Target, the ferrous iron-binding domain-containing desulfoferrodoxin protein of Omnitrophica WOR_2 bacterium SM23_72: MKKLFLCLLMFSFTATALAHSPTHIEVSFNRETKILAAKIIHPVEKPSNHYIERVEIFLNGSKILRHEISRQDTENEQVVLYLIPDVKTGDELSVRAYCSITGEKEKKIKIE

Starting antibody Fv: VH: EVQLVESGGGLVQPGGSLRLSCAASGFTFDDYKMSWVRQAPGKGLEWVSLIRTSGRTNYADSVKGRFIISRDNSKNTLYLQMNSLRAEDTAVYYCARLHRFGGLDVWGQGTTVTVSS VL: DIQLTQSPSFLSASVGDRVTITCRASQGIGKVLAWYQQKPGKAPKLLIYGASKLQSGVPSRFSGSGSGTEFKLTISSLQPEDFATYYCQQLNVNQKLTFGQGTRLEIK

Modelled complex:
């Protein structure tokens, strides 16, 4: 009870301290379909004017994809799906997401 | 080594047109939003226009419908087409790069536009 | 549209003084605020971004603070080369920028 209450207070405090960067990026890669999926957590009031405007994908440090976006999917997130057929075990995929106002976030995964 | 160099300023009559250019070097031009900012003689800074990496544009109300910002990423060049020019458009026009954190971190030295009869 | 109002509009101070310039926004803008220095005949130079982040190459006597609607630029010990006009600038959700009207700083 006390720890849960304290966690809620800490969570609310930290959430209000974020400028405009996405708060979190969940990334997965399906080896069978070769699809990279990213869920970019980016809470906003109006997805039509405050959104993830650009997503860049890096394979082993090289930019392989750039996606320009004109609005956000929902008030809480942007989802992107990309077919990347040349990914092998040991590769590193990086997702970089940019807010339309300011700020960015990057998430890397290693392909097992 | 990051540089922005404006050109195309000059004297023009009211109602006339002029096209400004801004040559960029020393950075990946495609990755940055770009802006025009002007300053009338003895006055403060006035934002004119922004072009985003997608090619979408935004304008100050004072120039909307008369000015057209554009970019040619293959030439690392920003443009401002100014139509239906007025005396109040007389200013030094600066080309500037918008940093990802919302500040203009690189500026050219400006090009002067004078609108006079 | 968001209006930025700087105070004072004009300031005269001595070398070594601590100087503070205030920028007030008509609406909350979080920390999306930048400060510029402009010397006569020159392009503006970015000093501070994100309300408080010092741009590379800017002397540490410059600092910024604030969030929401009130922001300050401070010069901790004024130097002769700090004679200039200072501007604040914001970027709003509609991708429009505005500048404050400027603060002219003269060295006594």
């Amino acid at each position: 009870m006390k720890k849960l209450f304290l966690c809620l207070l800490m969570f609310s405090f930290t959430a209000t301290a974020l400028a405009h960067s996405p708060t979190h990026i969940e990334v997965s890669f399906n080896r069978e379909t070769k699809i990279l999926a990213a869920k970019i957590i980016h809470p906003v009031e109006k997805p039509s004017n405050h959104y993830i405007e650009r997503v860049e994908i890096f394979l082993n440090g090289s930019k392989i994809l750039r996606h320009e976006i004109s609005r956000q999917d929902t008030e809480n997130e942007q989802v992107v799906l990309y077919l990347i057929p040349d990914v092998k075990t040991g590769d590193e995929l990086s997702v970089r997401a940019y807010c339309s106002i300011t700020g960015e976030k990057e998430k890397k995964i290693k392909i097992e | 080594e990051v540089q922005l160099v404006e050109s195309g300023g000059g004297l023009v009559q009211p109602g006339g047109s002029l096209r400004l250019s801004c040559a960029a070097s020393g950075f990946t031009f495609d990755d940055y939003k770009m802006s025009w900012v002007r300053q009338a003689p003895g006055k403060g800074l006035e934002w004119v226009s922004l072009i985003r990496t997608s090619g979408r544009t935004n304008y100050a109300d004072s120039v909307k419908g008369r000015f057209i910002i554009s970019r040619d990423n293959s030439k690392n060049t920003l443009y401002l087409q100014m139509n239906s020019l007025r005396a109040e458009d007389t200013a030094v026009y600066y080309c500037a790069r918008l940093h990802r954190f919302g500040g203009l971190d690189v500026w050219g030295q400006g090009t002067t536009v004078t609108v006079s009869s | 549209d968001i209006q930025l109002t700087q105070s004072p509009s004009f300031l005269s101070a001595s070398v070594g003084d601590r100087v503070t310039i205030t920028c007030r926004a008509s609406q909350g803008i979080g920390k999306v605020l930048a400060w510029y220095q402009q010397k006569p005949g020159k392009a503006p130079k970015l000093l501070i971004y994100g309300a408080s982040k010092l741009q590379s190459g800017v002397p540490s006597r410059f600092s910024g603070s604030g969030s929401g609607t009130e922001f300050k630029l401070t010069i901790s010990s004024l130097q002769p080369e700090d004679f200039a006009t200072y501007y604040c600038q914001q970027l709003n959700v509609n991708q429009k920028l505005t500048f404050g009207q400027g603060t002219r700083l003269e060295i006594k």

The site combines charged strand residues (E53, R54, K63, R66, E68, E104) with loops around A19, N49 and I101. Binder residues are marked HC (heavy chain) or LC (light chain) and numbered sequentially along each chain; unmarked residues are the target's. All structures and outcomes are computed, and nothing has been measured. Each variant is compared with the reference, the best design so far.

## Variant 1

Does HC R to L at position 52 gain or lose predicted affinity?

Prediction: Neither; affinity is about the same. Leucine gives up the hydrogen bond to Y51 and only grazes it, so that bond seems dispensable.

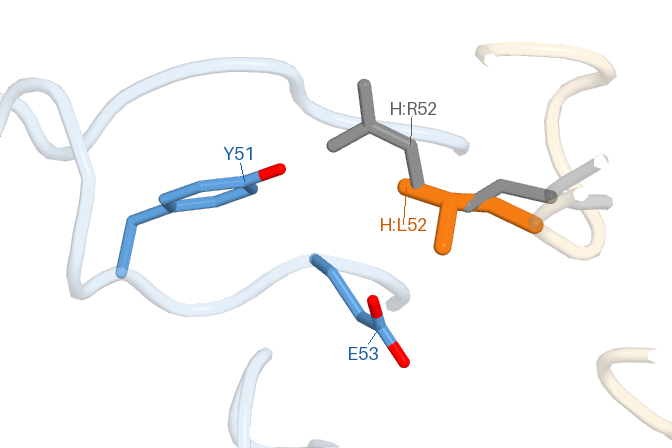
HC R to L at position 52 beside Y51 and E53, with the old side chain gray, the new one orange and target residues blue. In every panel, a dashed line is a polar contact in that particular model; the discussion ignores those that don't recur across predictions.

## Variant 2

What is the net effect of LC L to I at position 91 on modelled binding?

Prediction: No net effect. Packing against I101 loosens and HC R56 leaves S70, at no apparent cost.

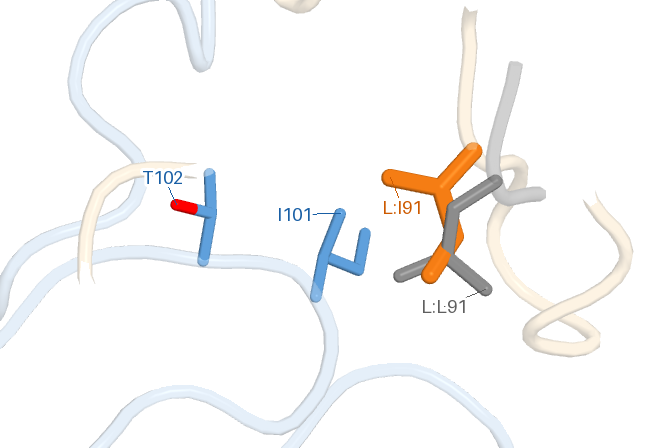
LC L to I at position 91, with I101 and T102.

## Variant 3

Does HC R to K at position 56 improve predicted affinity?

Prediction: No, affinity is steady. Arginine rests against S70 while lysine hardly reaches it, suggesting a peripheral contact.

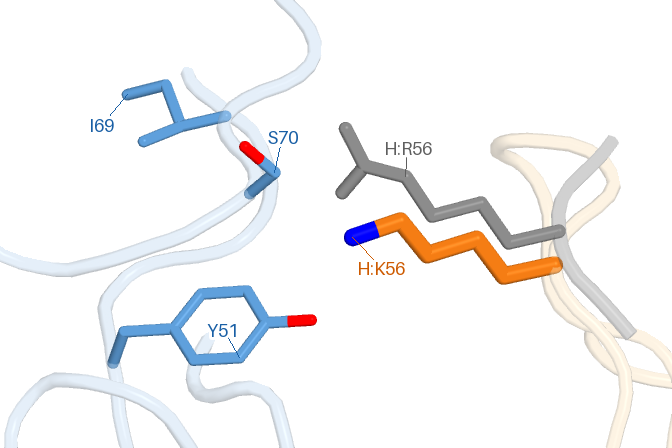
HC R to K at position 56, with Y51 and S70.

## Variant 4

True or false: HC R to K at position 52, T to S at 53 and S to G at 54 together cost predicted binding.

Prediction: True, binding weakens. HC K52 keeps the Y51 hydrogen bond and adds a salt bridge to E53. However, HC S53 bonds to R54 and R66 instead of R54 and E68, and HC G54 loses most contact with E68. The smaller side chains may fit less snugly, though no single mutation can be blamed.

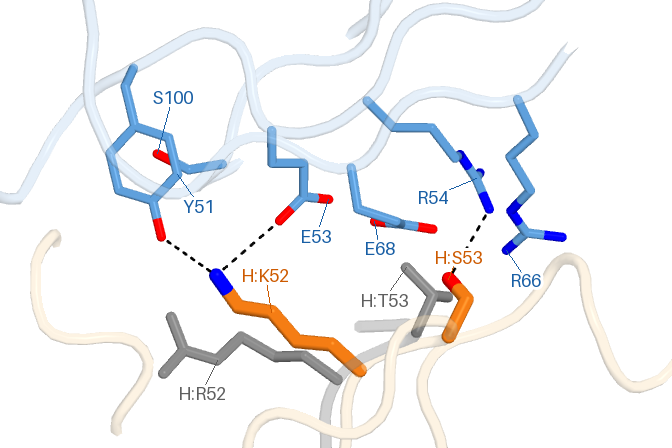
HC R to K at position 52 and T to S at 53, with Y51, E53, R54, R66 and E68.

## Variant 5

Imagine LC V to Y at position 32. How does expected affinity compare?

Prediction: Lower than the reference. Valine packs against I101 and T102; tyrosine instead lies against L18 and H20 and hydrogen-bonds to the backbone from L18 to H20. HC contacts with E68 and S70 also disappear. The new bonds apparently do not repay these losses.

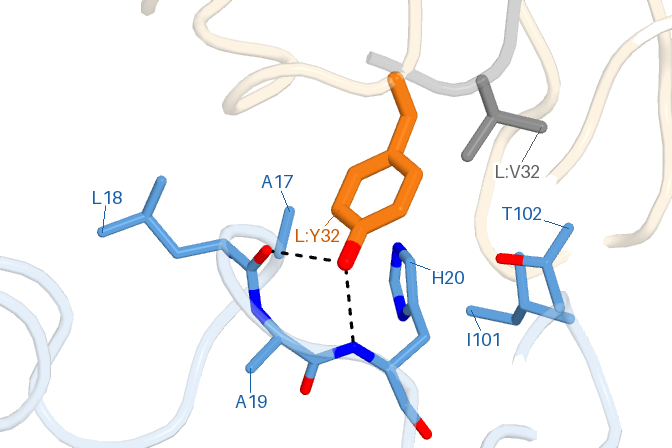
LC V to Y at position 32, with L18, A19, H20, I101 and T102.

## Variant 6

How do HC R to K at position 56 and LC Q to Y at 95 rate for modelled binding?

Prediction: Neutral, most likely. LC Q95 bonds to the backbone of target S100; tyrosine bonds to that residue and the N49 backbone, and covers target S100 and I101. HC K56 takes over the Y51 bond from HC R52. Further bonds form to T102 and N49, perhaps offset by lost E68 contacts.

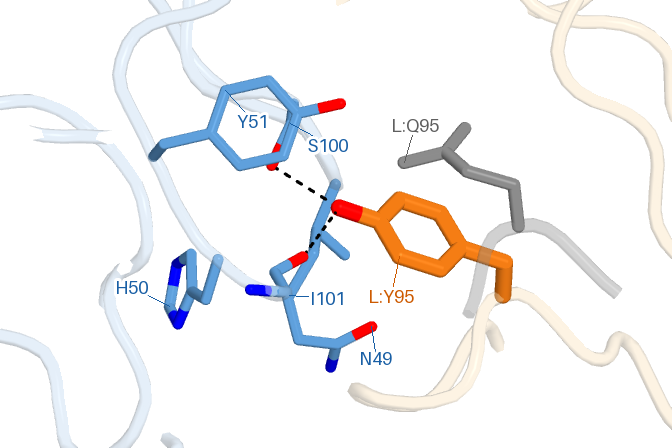
LC Q to Y at position 95, with target N49, S100 and I101.

## Variant 7

Does HC R to S at position 100 gain or lose predicted affinity?

Prediction: It gains affinity. Arginine forms a salt bridge with E104 but sits near the positive R54. Serine hydrogen-bonds to E104 and keeps the Y98 packing and G103 backbone bond, although LC N94 loses its bond to N49. A small, neutral, polar side chain seems to suit this spot between opposite charges. This variant replaces the starting design as the reference.

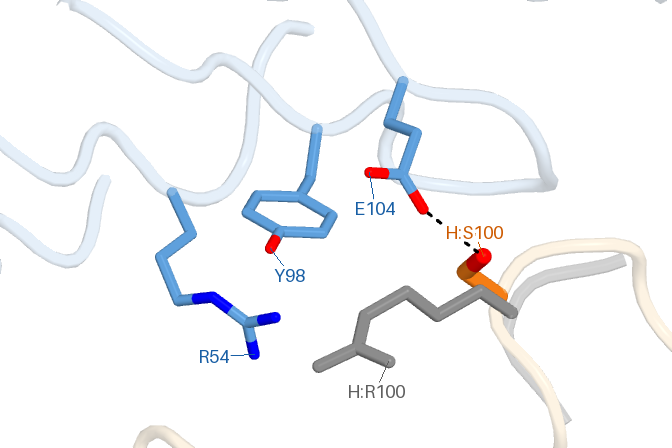
HC R to S at position 100, with R54, Y98 and E104.

## Variant 8

What is the net effect on computed binding of HC K to R at position 33 with HC S to A at 100?

Prediction: A net loss. HC R33 adds a bond to the I101 backbone but loses lysine's salt bridge to E53. HC A100 gains a backbone bond to T102 but has no hydroxyl for E104. Either lost contact could be responsible.

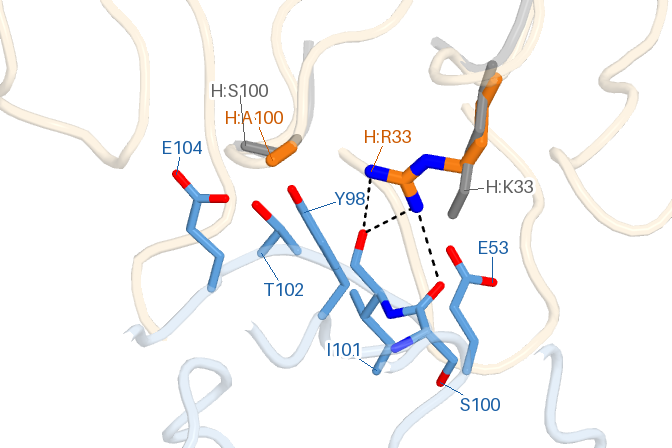
HC K to R at position 33 and S to A at 100, with E53, I101, T102 and E104.

## Variant 9

Does HC T to I at position 53 with LC Q to Y at 95 improve predicted affinity?

Prediction: Yes, affinity improves. HC I53 trades hydrogen bonds to R54 and E68 for packing against E53 and R54, whose charged tips sit on nonpolar stems. LC Y95 repeats its contacts from variant 6. The pose shifts: HC D31 gains a salt bridge to R54 and HC F101 meets E104, while some packing on E68, I101 and N49 goes. This comparison cannot divide the credit, and both mutations enter the reference.

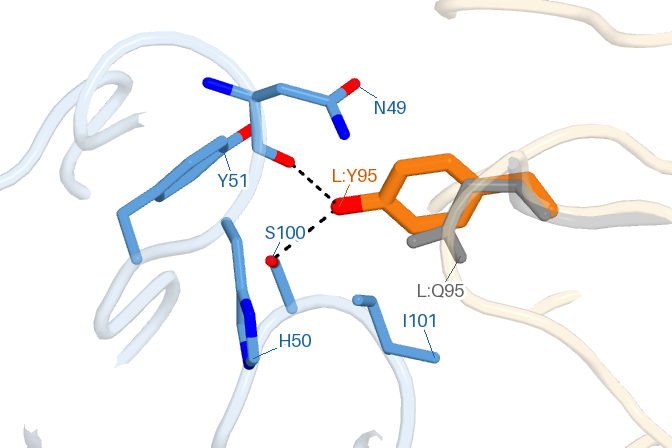
LC Q to Y at position 95, with target N49, S100 and I101 and the old binder overlaid on the new pose.

## Variant 10

True or false: HC I to T at position 53, HC F to Y at 101 and LC V to I at 93 together cost predicted binding.

Prediction: True, and the loss is large. HC T53 only skims E53 and R54, and HC D31 loses its R54 salt bridge. The other two positions keep their contacts, with HC Y101 also reaching L18. The visible damage centres on R54, but may not explain the whole drop.

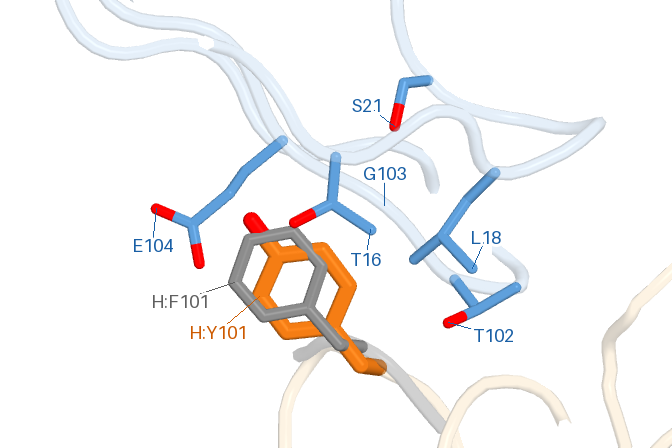
HC F to Y at position 101, with L18, G103 and E104.

## Variant 11

Imagine HC S to Y at position 100 with HC G to Q at 102. How does expected affinity compare?

Prediction: Far lower than the reference. Serine and glycine both bond through their backbones to T102, and larger residues may crowd that close approach. The variant cannot be placed reliably, so no new contacts are available to check this.

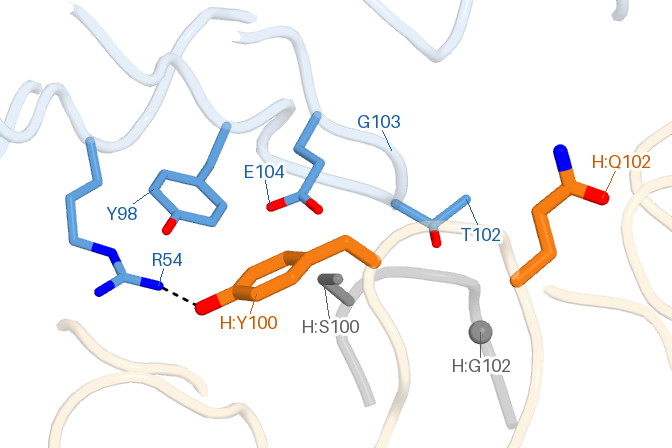
HC S to Y at position 100 and G to Q at 102, with Y98, T102, G103 and E104.

## Variant 12

How does LC K to R at position 96 rate for modelled binding?

Prediction: Neutral, most likely. The charge is conserved, and neither residue consistently touches the target.

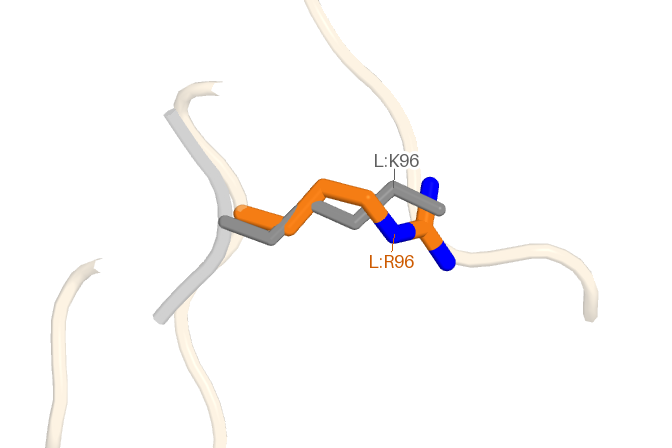
LC K to R at position 96, with no target residue near enough to draw.

## Variant 13

Do HC D to N at position 31, HC S to R at 100 and LC N to Q at 92 together gain or lose predicted affinity?

Prediction: They lose a great deal. Neutral HC N31 keeps hydrogen bonds to R54 and R66 but forfeits aspartate's salt bridges with R54, K63 and R66. HC R100 restores the E104 salt bridge while undoing a favorable mutation. LC position 92 still only brushes I101, and LC V93 comes away from it. Both HC mutations plausibly contribute.

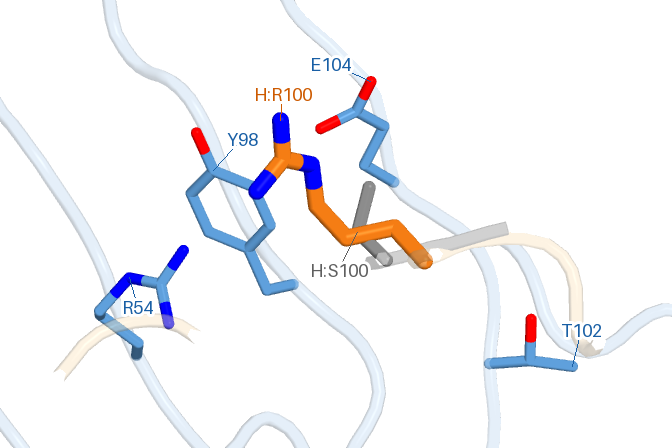
HC S to R at position 100, with R54, Y98 and E104.

## Variant 14

What is the net effect on computed binding of LC Q to I at position 27, L to I at 91 and V to L at 93?

Prediction: A net gain. LC L93 keeps valine's contacts with I101 and N49 and extends to A19. LC I91 packs against I101 as leucine does, and LC position 27 has no lasting contact either way. The added nonpolar packing is a plausible but untested cause. All three mutations join the reference.

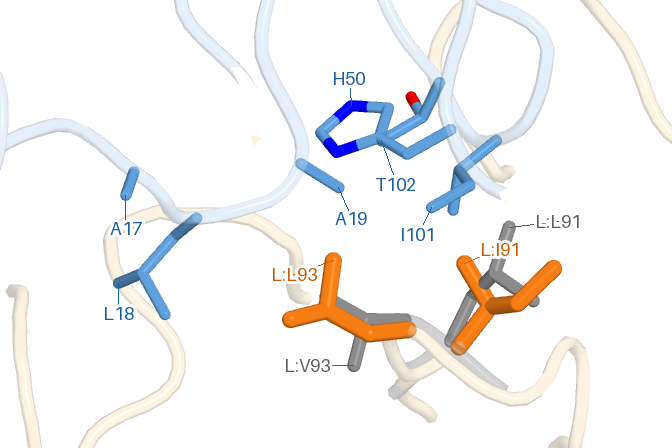
LC L to I at position 91 and V to L at 93, with A19 and I101.

## Variant 15

Does HC I to T at position 53, on its own, improve predicted affinity?

Prediction: No, affinity drops. Packing against E53 and R54 fades, and HC D31 again loses its R54 salt bridge; a new bond from HC R56 to Y51 does not compensate. This isolates the value of isoleucine, which may help hold R54 against HC D31.

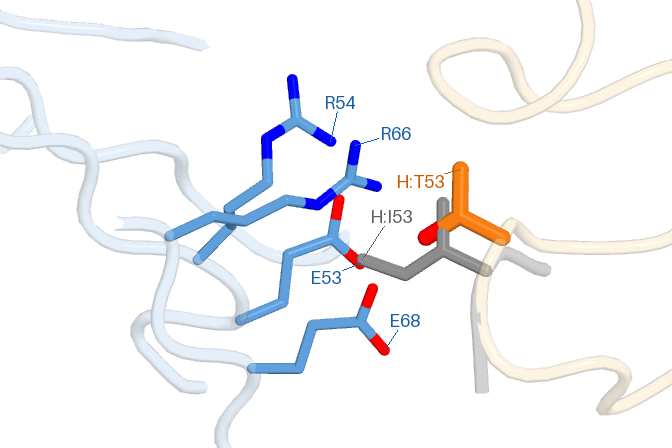
HC I to T at position 53, with E53, R54, R66 and E68.

## What the target wants

The best design is variant 14, predicted to bind far better than the start: VH: EVQLVESGGGLVQPGGSLRLSCAASGFTFDDYKMSWVRQAPGKGLEWVSLIRISGRTNYADSVKGRFIISRDNSKNTLYLQMNSLRAEDTAVYYCARLHSFGGLDVWGQGTTVTVSS VL: DIQLTQSPSFLSASVGDRVTITCRASIGIGKVLAWYQQKPGKAPKLLIYGASKLQSGVPSRFSGSGSGTEFKLTISSLQPEDFATYYCQQINLNYKLTFGQGTRLEIK

It carries HC I53 and HC S100, together with LC I27, LC I91, LC L93 and LC Y95, and its interface is modelled with confidence.

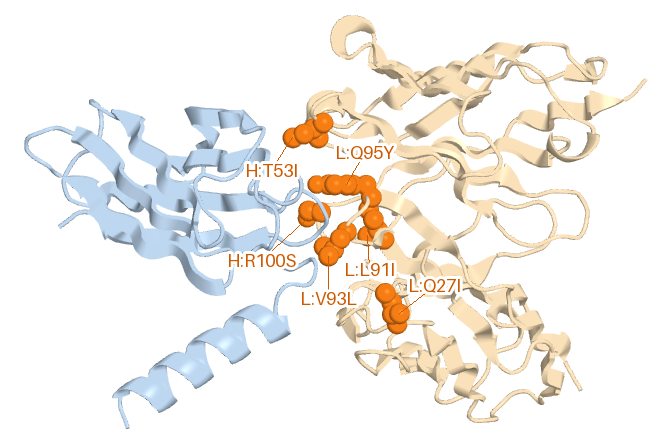
The final complex, with the target pale blue, the binder pale orange and the mutated side chains as orange spheres.

On the charged strands, the predictions favor acidic HC D31 facing R54, K63 and R66, lysine at HC 33 paired with E53, and nonpolar HC I53 against E53 and R54. Along T102 to E104, they favor small, polar HC S100, flanked on the loop by aromatic HC F101 and then HC G102, all making backbone hydrogen bonds. Around I101 and A19, they favor aliphatic side chains at LC 32, 91 and 93, with LC Y95 spanning N49 and target S100. Single mutations support the preferences at HC 53, HC 100 and LC 32; the rest are inferred from combinations and contacts.

The predictions argue against threonine at HC 53, arginine at HC 100 and tyrosine at LC 32. Less directly, they warn against adding bulk at HC 100 and 102, or giving up the salt bridges of HC D31 and HC K33.